User: An arginine on the target, a HEAT repeat domain-containing protein from Micromonosporaceae, meets paired acidic side chains on a 70-residue minibinder. What surrounds it?

Target: MSGPGGSGWPLGDPPPGTAAGVRSALVRLAVTRGRVAQAMSAAVAAGEPVRDLEGLAHEMLVSTDAEIRRVGALALGQLAPRGIDRERALRVLRGLLLDPSMGAVAGESLGQVLNHG

Starting binder: MSEEELEEFLIEVLAYPSILEAFRIFRKNRKEGYTEIEEEVIRDIEDLAERLKKKYEESPEYRELFEELL

Expert: That is Arg94, salt-bridged to binder Glu40 and Asp44. The mostly helical site mixes arginines with nonpolar patches, including target Val22, Leu26 and Leu110. Every structure and outcome here is computed, and no affinity is measured.

User: The first trial is L48Y/E64F. Binder Leu48 grazes target Leu97, while Glu64 has no lasting contact. What happens?

Expert: The variant is predicted to bind worse, so the start remains the current lead. No reliable pose emerges to show which change is responsible.

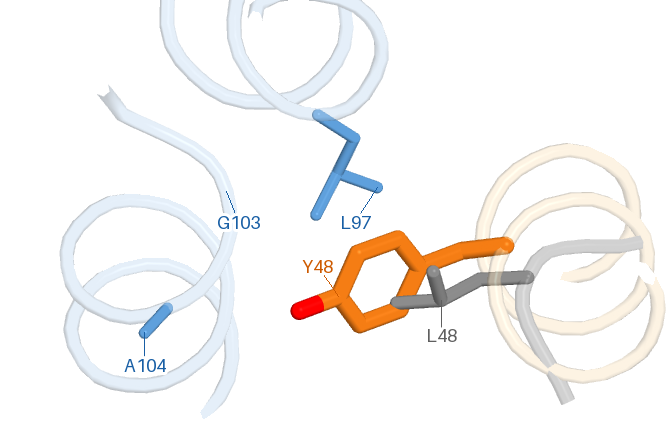
L48Y beside target Leu97, Gly103 and Ala104, with old side chains gray, new ones orange and target residues blue throughout the close-ups. Each close-up shows one of several predicted models, with close polar atoms joined by dashes; the description keeps to bonds found in a majority of the models.

User: And A15G/I37T? Binder Ala15 brushes target Ala104, and Ile37 rests against target Glu87, Leu90 and Arg91.

Expert: This is a far poorer predicted binder, with no dependable pose. Glycine may loosen the first helix, and threonine offers less nonpolar surface.

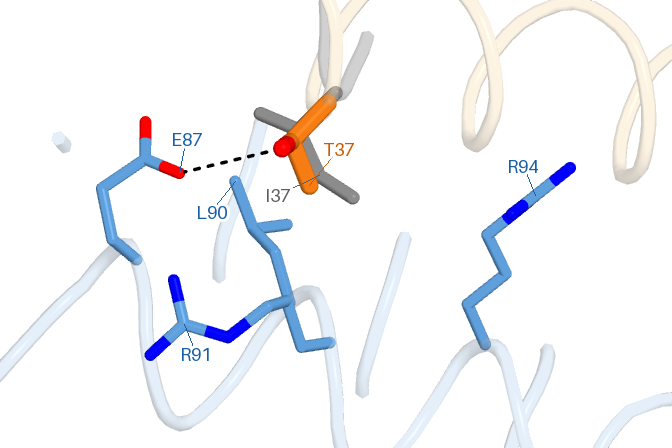
I37T near target Glu87, Leu90, Arg91 and Arg94.

User: What about E7L/L65Y/E68L? Binder Glu7 touches target Pro16 and Val22; Leu65 and Glu68 touch target Ala19, with Glu68 also making a backbone hydrogen bond with target Arg23.

Expert: Together they are predicted to diminish binding. The placement is too uncertain to say why.

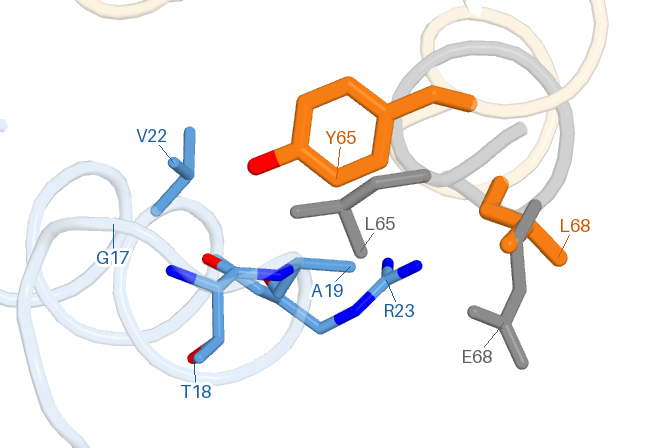
L65Y/E68L near target Thr18, Ala19, Val22 and Arg23.

User: I11E puts a charge on the first helix, where Ile11 lies against target Ala25 and Leu26. The result?

Expert: It is predicted to boost binding and becomes the current lead. The pose shifts: Glu11 touches target Leu29 and forms salt bridges with target Arg33 and Arg70, while binder Leu10 takes up Leu26. Pairing opposite charges while a neighbor covers the nonpolar patch probably explains the gain.

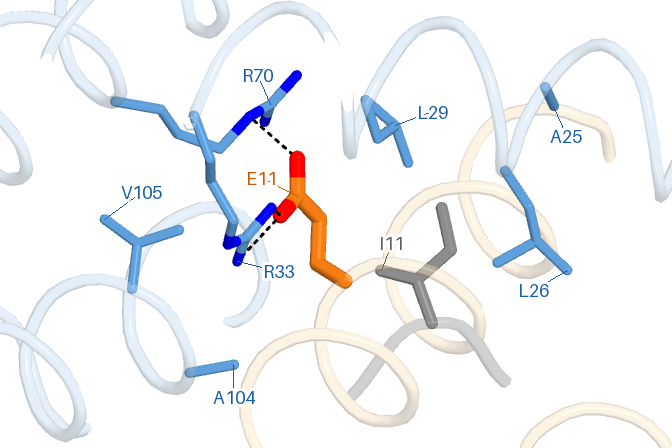
I11E among target Leu26, Leu29, Arg33 and Arg70.

User: How does D44S/I45L/L48Y fare? On the second helix, Asp44 pairs with target Arg94, Ile45 touches target Leu110, and Leu48 skims target Leu97.

Expert: It is a better predicted binder and is carried forward. Ser44 hydrogen-bonds to Arg94, Leu45 spans Leu97 and Leu110, and Tyr48 lies on target Leu97 and Gly103, hydrogen-bonding to the backbone of target Ala104. Fuller packing may help, though credit belongs to the group. L48Y's earlier setback evidently depends on context.

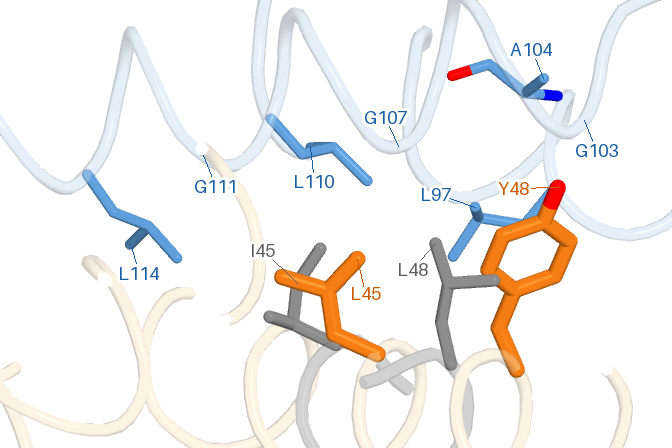
I45L/L48Y near target Leu97, Gly103, Ala104 and Leu110.

User: Consider E3Q/E21R/L65V. Binder Glu3 has no stable partner, Glu21 touches target Asn115, and Leu65 grazes target Val22.

Expert: Predicted binding is about the same, so the current lead stays. Arg21 leaves Asn115 while Val65 settles against Val22, possibly offsetting effects.

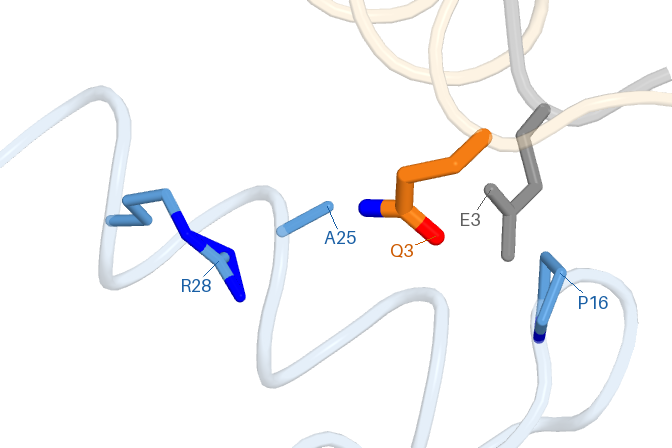
E3Q near target Pro16, Ala25 and Arg28.

User: Does K28E matter? Binder Lys28 makes no consistent target contact.

Expert: Predicted binding hardly moves, and the change is dropped. Glu28 also finds no partner, which likely makes the charge reversal unimportant.

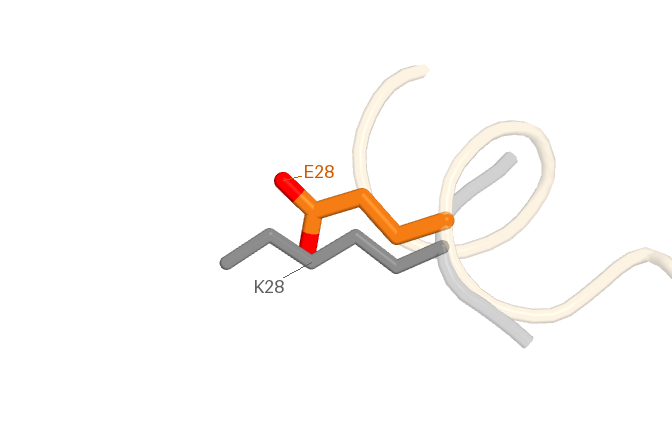
K28E, with no target residue close enough to draw.

User: What of L10H/E68V? Binder Leu10 covers target Val22, Ala25 and Leu26; Glu68 brushes target Ala19.

Expert: The pair is predicted to bind far worse. His10 loses Leu26, Val68 has no lasting contact, and binder Glu11 loses target Arg70. A polar ring may suit this greasy patch poorly, though histidine is not tested alone.

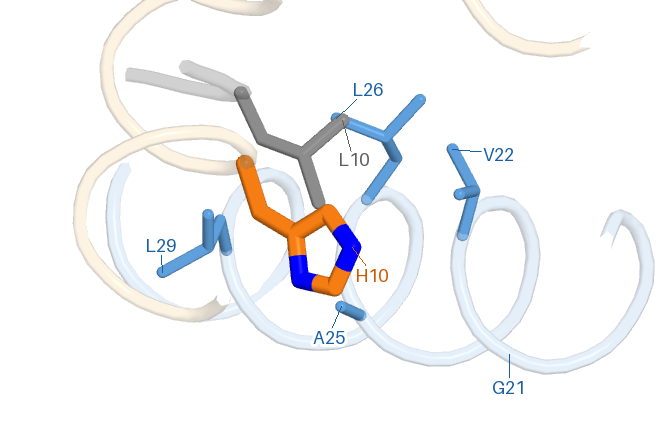
L10H near target Val22, Ala25, Leu26 and Leu29.

User: And I25N/I42V, where binder Ile25 touches target Asn115 and Ile42 touches target Leu114?

Expert: This combination is predicted to bind better and becomes the current lead. Asn25 hydrogen-bonds to Asn115, Val42 only skims Leu114, and binder Leu45 gains target Gly107. Matching amide with amide plausibly contributes.

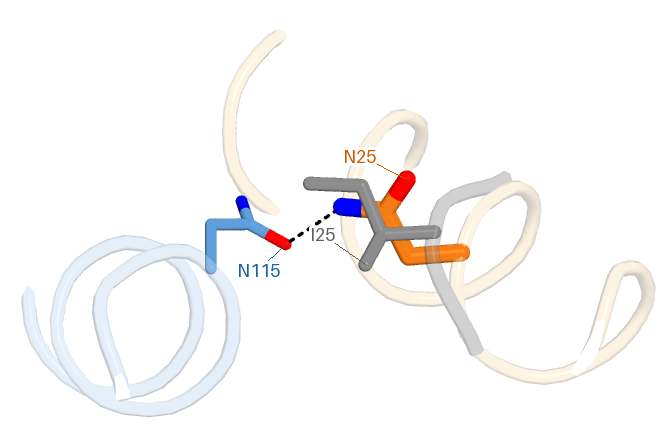
I25N beside target Asn115.

User: L69H alters the third helix, where Leu69 rests on target Val22. What follows?

Expert: It is predicted to diminish binding. His69 reaches target Val22 and Leu26, but binder Leu10 loses target Leu29. Partly burying a polar ring may cost more than the added contact returns.

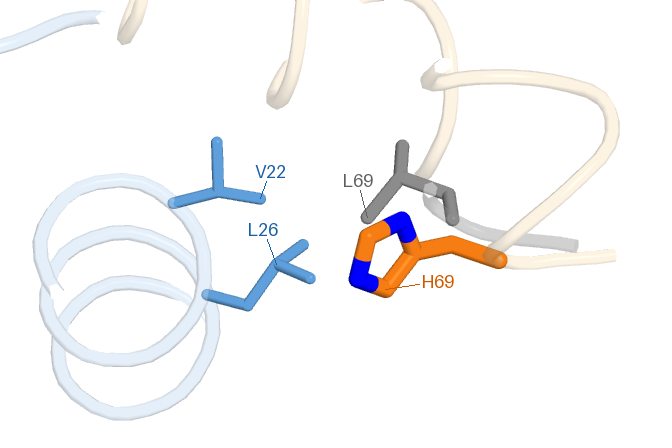
L69H beside target Val22 and Leu26.

User: How about E3Q/N29R/R30K? Binder Glu3 now touches target Pro16 and pairs with target Arg28; Asn29 and Arg30 lack regular partners.

Expert: The result is a poorer predicted binder. Gln3 gives up the salt bridge, the other two remain unengaged, and binder Ser18 loses its backbone hydrogen bond with target Asn115. The cause cannot be singled out.

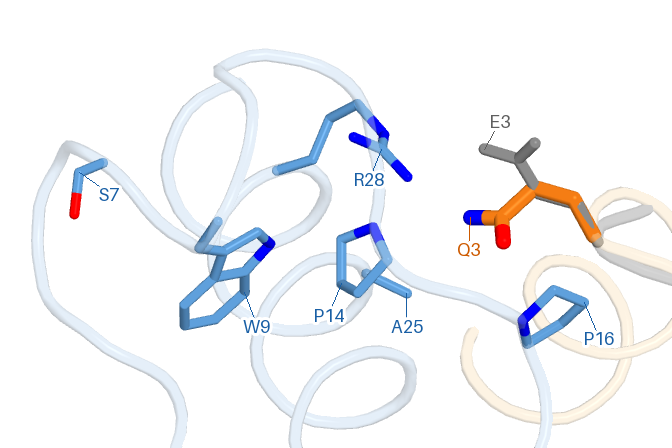
E3Q near target Pro14, Pro16, Ala25 and Arg28.

User: Take L6V/E38L/V41A. Binder Leu6 touches target Pro16, Val22 and Ala25; Glu38 pairs with target Arg86; Val41 sits among target Leu90, Arg94, Leu110 and Leu114.

Expert: It is predicted to bind much worse, without a trustworthy pose. Shrinking two packed side chains while removing a salt bridge probably strips away too much support.

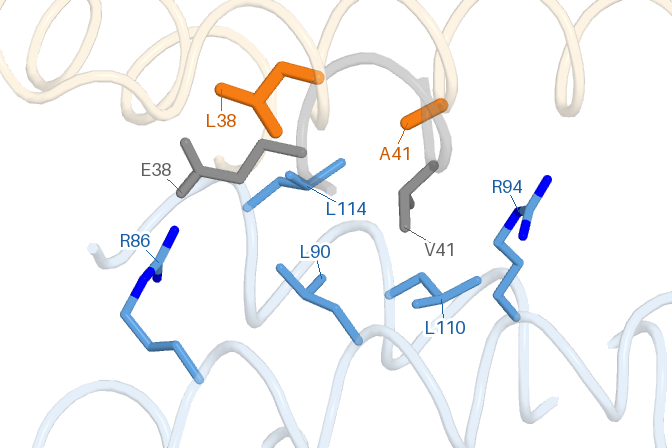
V41A/E38L laid onto the earlier design's pose, near target Arg86, Leu90, Arg94, Leu110 and Leu114.

User: What does L10V/N29R do? Binder Leu10 lies on target Ala25, Leu26 and Leu29, and Asn29 is unengaged.

Expert: Predicted binding is essentially level, leaving the current lead in place. Val10 keeps those partners, suggesting a smaller aliphatic side chain fits. Arg29 approaches the like-charged target Arg86.

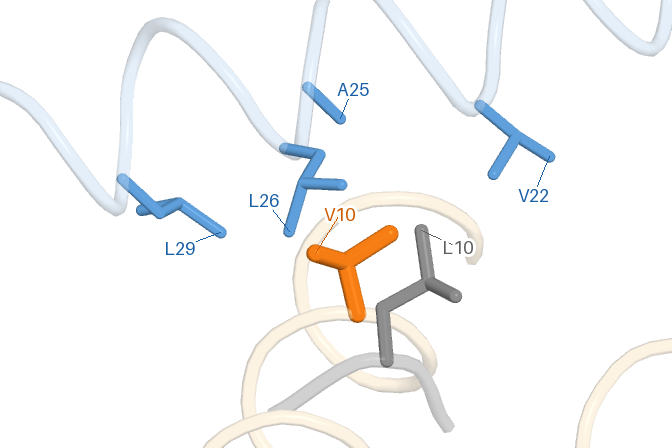
L10V against target Ala25, Leu26 and Leu29.

User: And E8D/A15L/N25D? Binder Glu8 grazes target Pro100, Ala15 touches target Glu108, and Asn25 hydrogen-bonds to target Asn115.

Expert: These changes are predicted to diminish binding sharply. Asp8 makes only glancing contacts, Asp25 loses the hydrogen bond, and Leu15 spreads onto target Arg33, Ala104 and Val105. Its bulk may displace the first helix, since binder Leu6 and Leu10 both lose contacts.

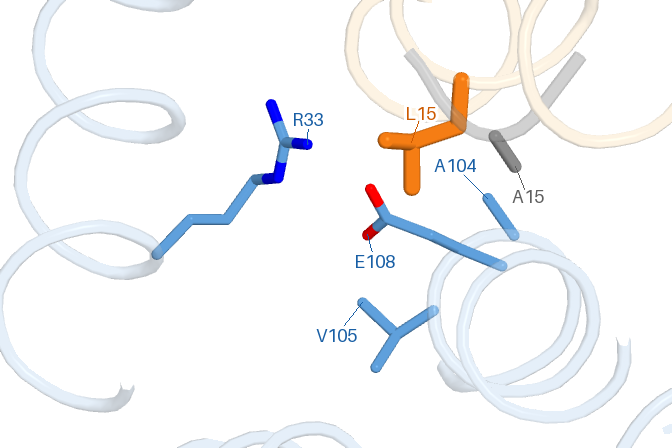
A15L among target Arg33, Ala104, Val105 and Glu108.

User: What about L65V alone, with binder Leu65 now against target Val22?

Expert: It is a poorer predicted binder. Val65 keeps Val22, while binder Leu45 loses target Gly107. The local contacts do not explain the decline.

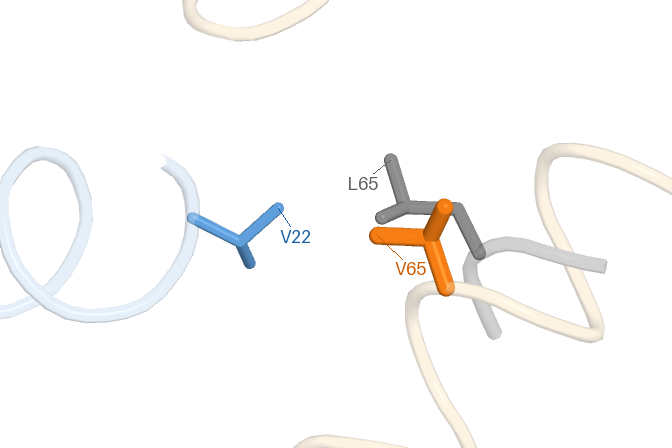
L65V beside target Val22.

User: How does E3R/A22Q/S44D turn out? Binder Glu3 pairs with target Arg28, Ala22 meets target Leu114 and Asn115, and Ser44 hydrogen-bonds to target Arg94.

Expert: The design is predicted to bind worse. Asp44 restores a salt bridge and Gln22 adds a hydrogen bond to Asn115, but Arg3 faces Arg28, and binder Ala15 and Ser18 lose target Glu108. Repulsion and crowding may outweigh the new bonds.

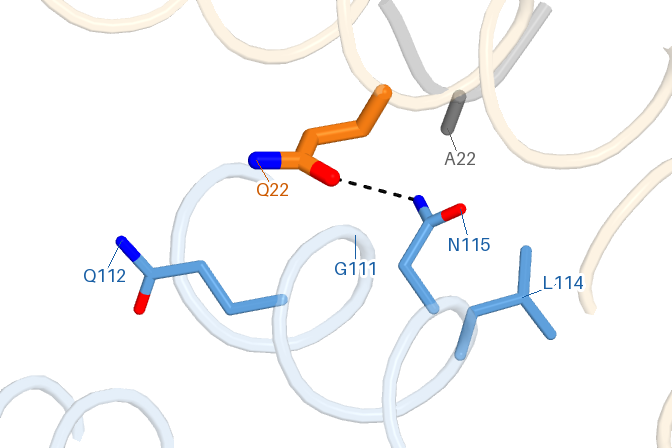
A22Q near target Gly111, Gln112, Leu114 and Asn115.

User: And L10I/E12F? Binder Leu10 covers target Ala25, Leu26 and Leu29, while Glu12 brushes target Ala104.

Expert: The pair is predicted to boost binding and becomes the current lead. Both positions keep the same partners, and binder Glu7 gains Leu29. A subtly closer fit is possible, but the contacts reveal little.

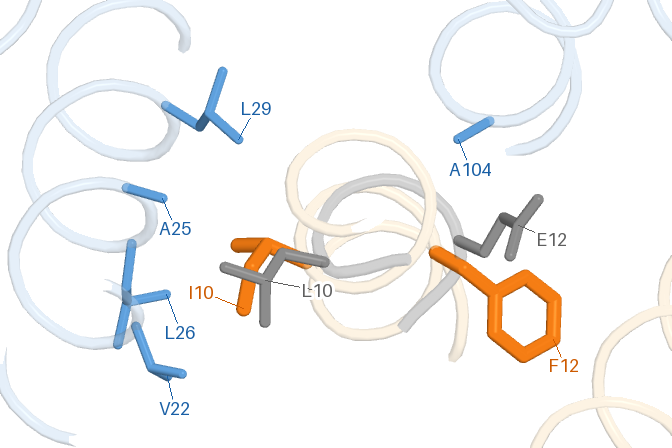
L10I/E12F near target Ala25, Leu26, Leu29 and Ala104.

User: What does N29R do by itself, given that binder Asn29 has no firm contact?

Expert: It is predicted to bind worse. Arg29 finds no steady partner either, so contacts offer no explanation; extra positive charge may be unwelcome near this arginine-rich site.

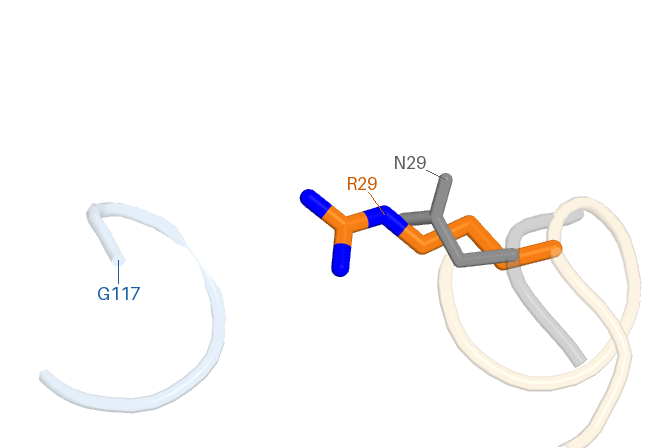
N29R near target Gly117.

User: What about E3Q/E7D/K31G? Binder Glu3 and Glu7 both pair with target Arg28, Glu7 also touches target Leu29, and Lys31 sits unengaged in a loop.

Expert: This is a better predicted binder and is kept. Asp7 retains both partners, Gln3 only grazes Arg28, and Gly31 has no stable contact. One acid may suffice for Arg28, and glycine may ease the turn, but neither idea is tested separately.

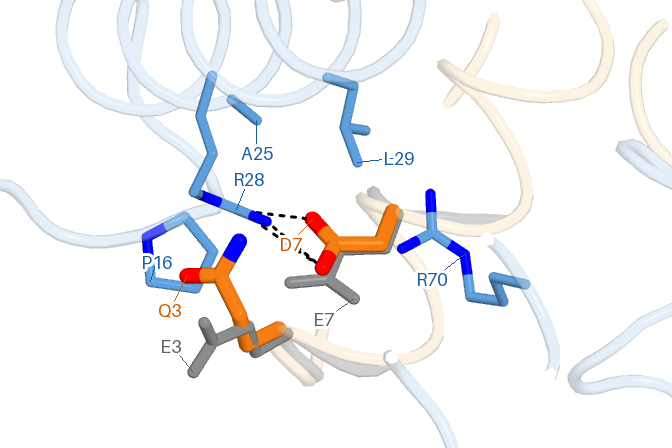
E7D/E3Q near target Pro16, Ala25, Arg28 and Leu29.

User: Which design is best overall, and what does this target want?

Expert: That last variant is best, predicted to bind far better than the start, with a confidently modelled interface.

Final binder: MSQEELDEFIEFVLAYPSILEAFRNFRKNRGEGYTEIEEEVVRSLEDYAERLKKKYEESPEYRELFEELL

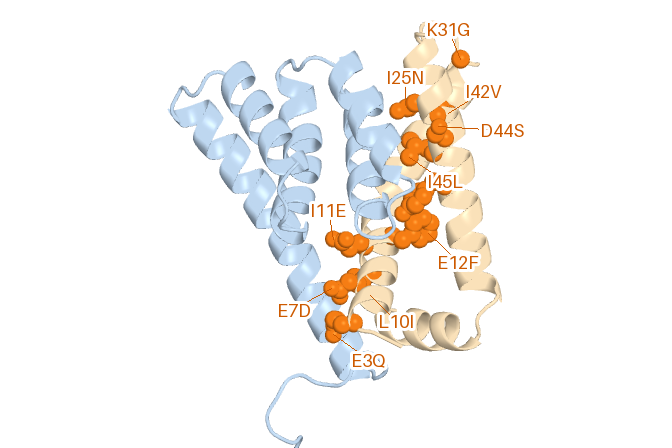
The final complex, with the target pale blue, the binder pale orange and side chains that differ from the start as orange spheres.

The predictions favor nonpolar packing bordered by acids. Binder Leu6, Ile10, Leu14 and Leu69 cover the target patch from Val22 to Leu29, while binder Ile37, Val41, Leu45 and Tyr48 cover target Leu90, Leu97, Leu110 and Leu114. Binder Asp7 pairs with target Arg28, Glu11 with Arg33 and Arg70, Glu38 with Arg86, and Glu40 with Arg94.

They also favor compact binder side chains near target Glu108 to Asn115, namely Ala15, Ser18 and Ala22, and neutral hydrogen bonders at binder positions 25 and 44. On the binder, they disfavor histidine against the nonpolar patch, arginine at 29 and valine at 65. Bulk at 15 or 22 and trimming at 6, 37 or 41 also look risky, though that evidence comes only from combined changes.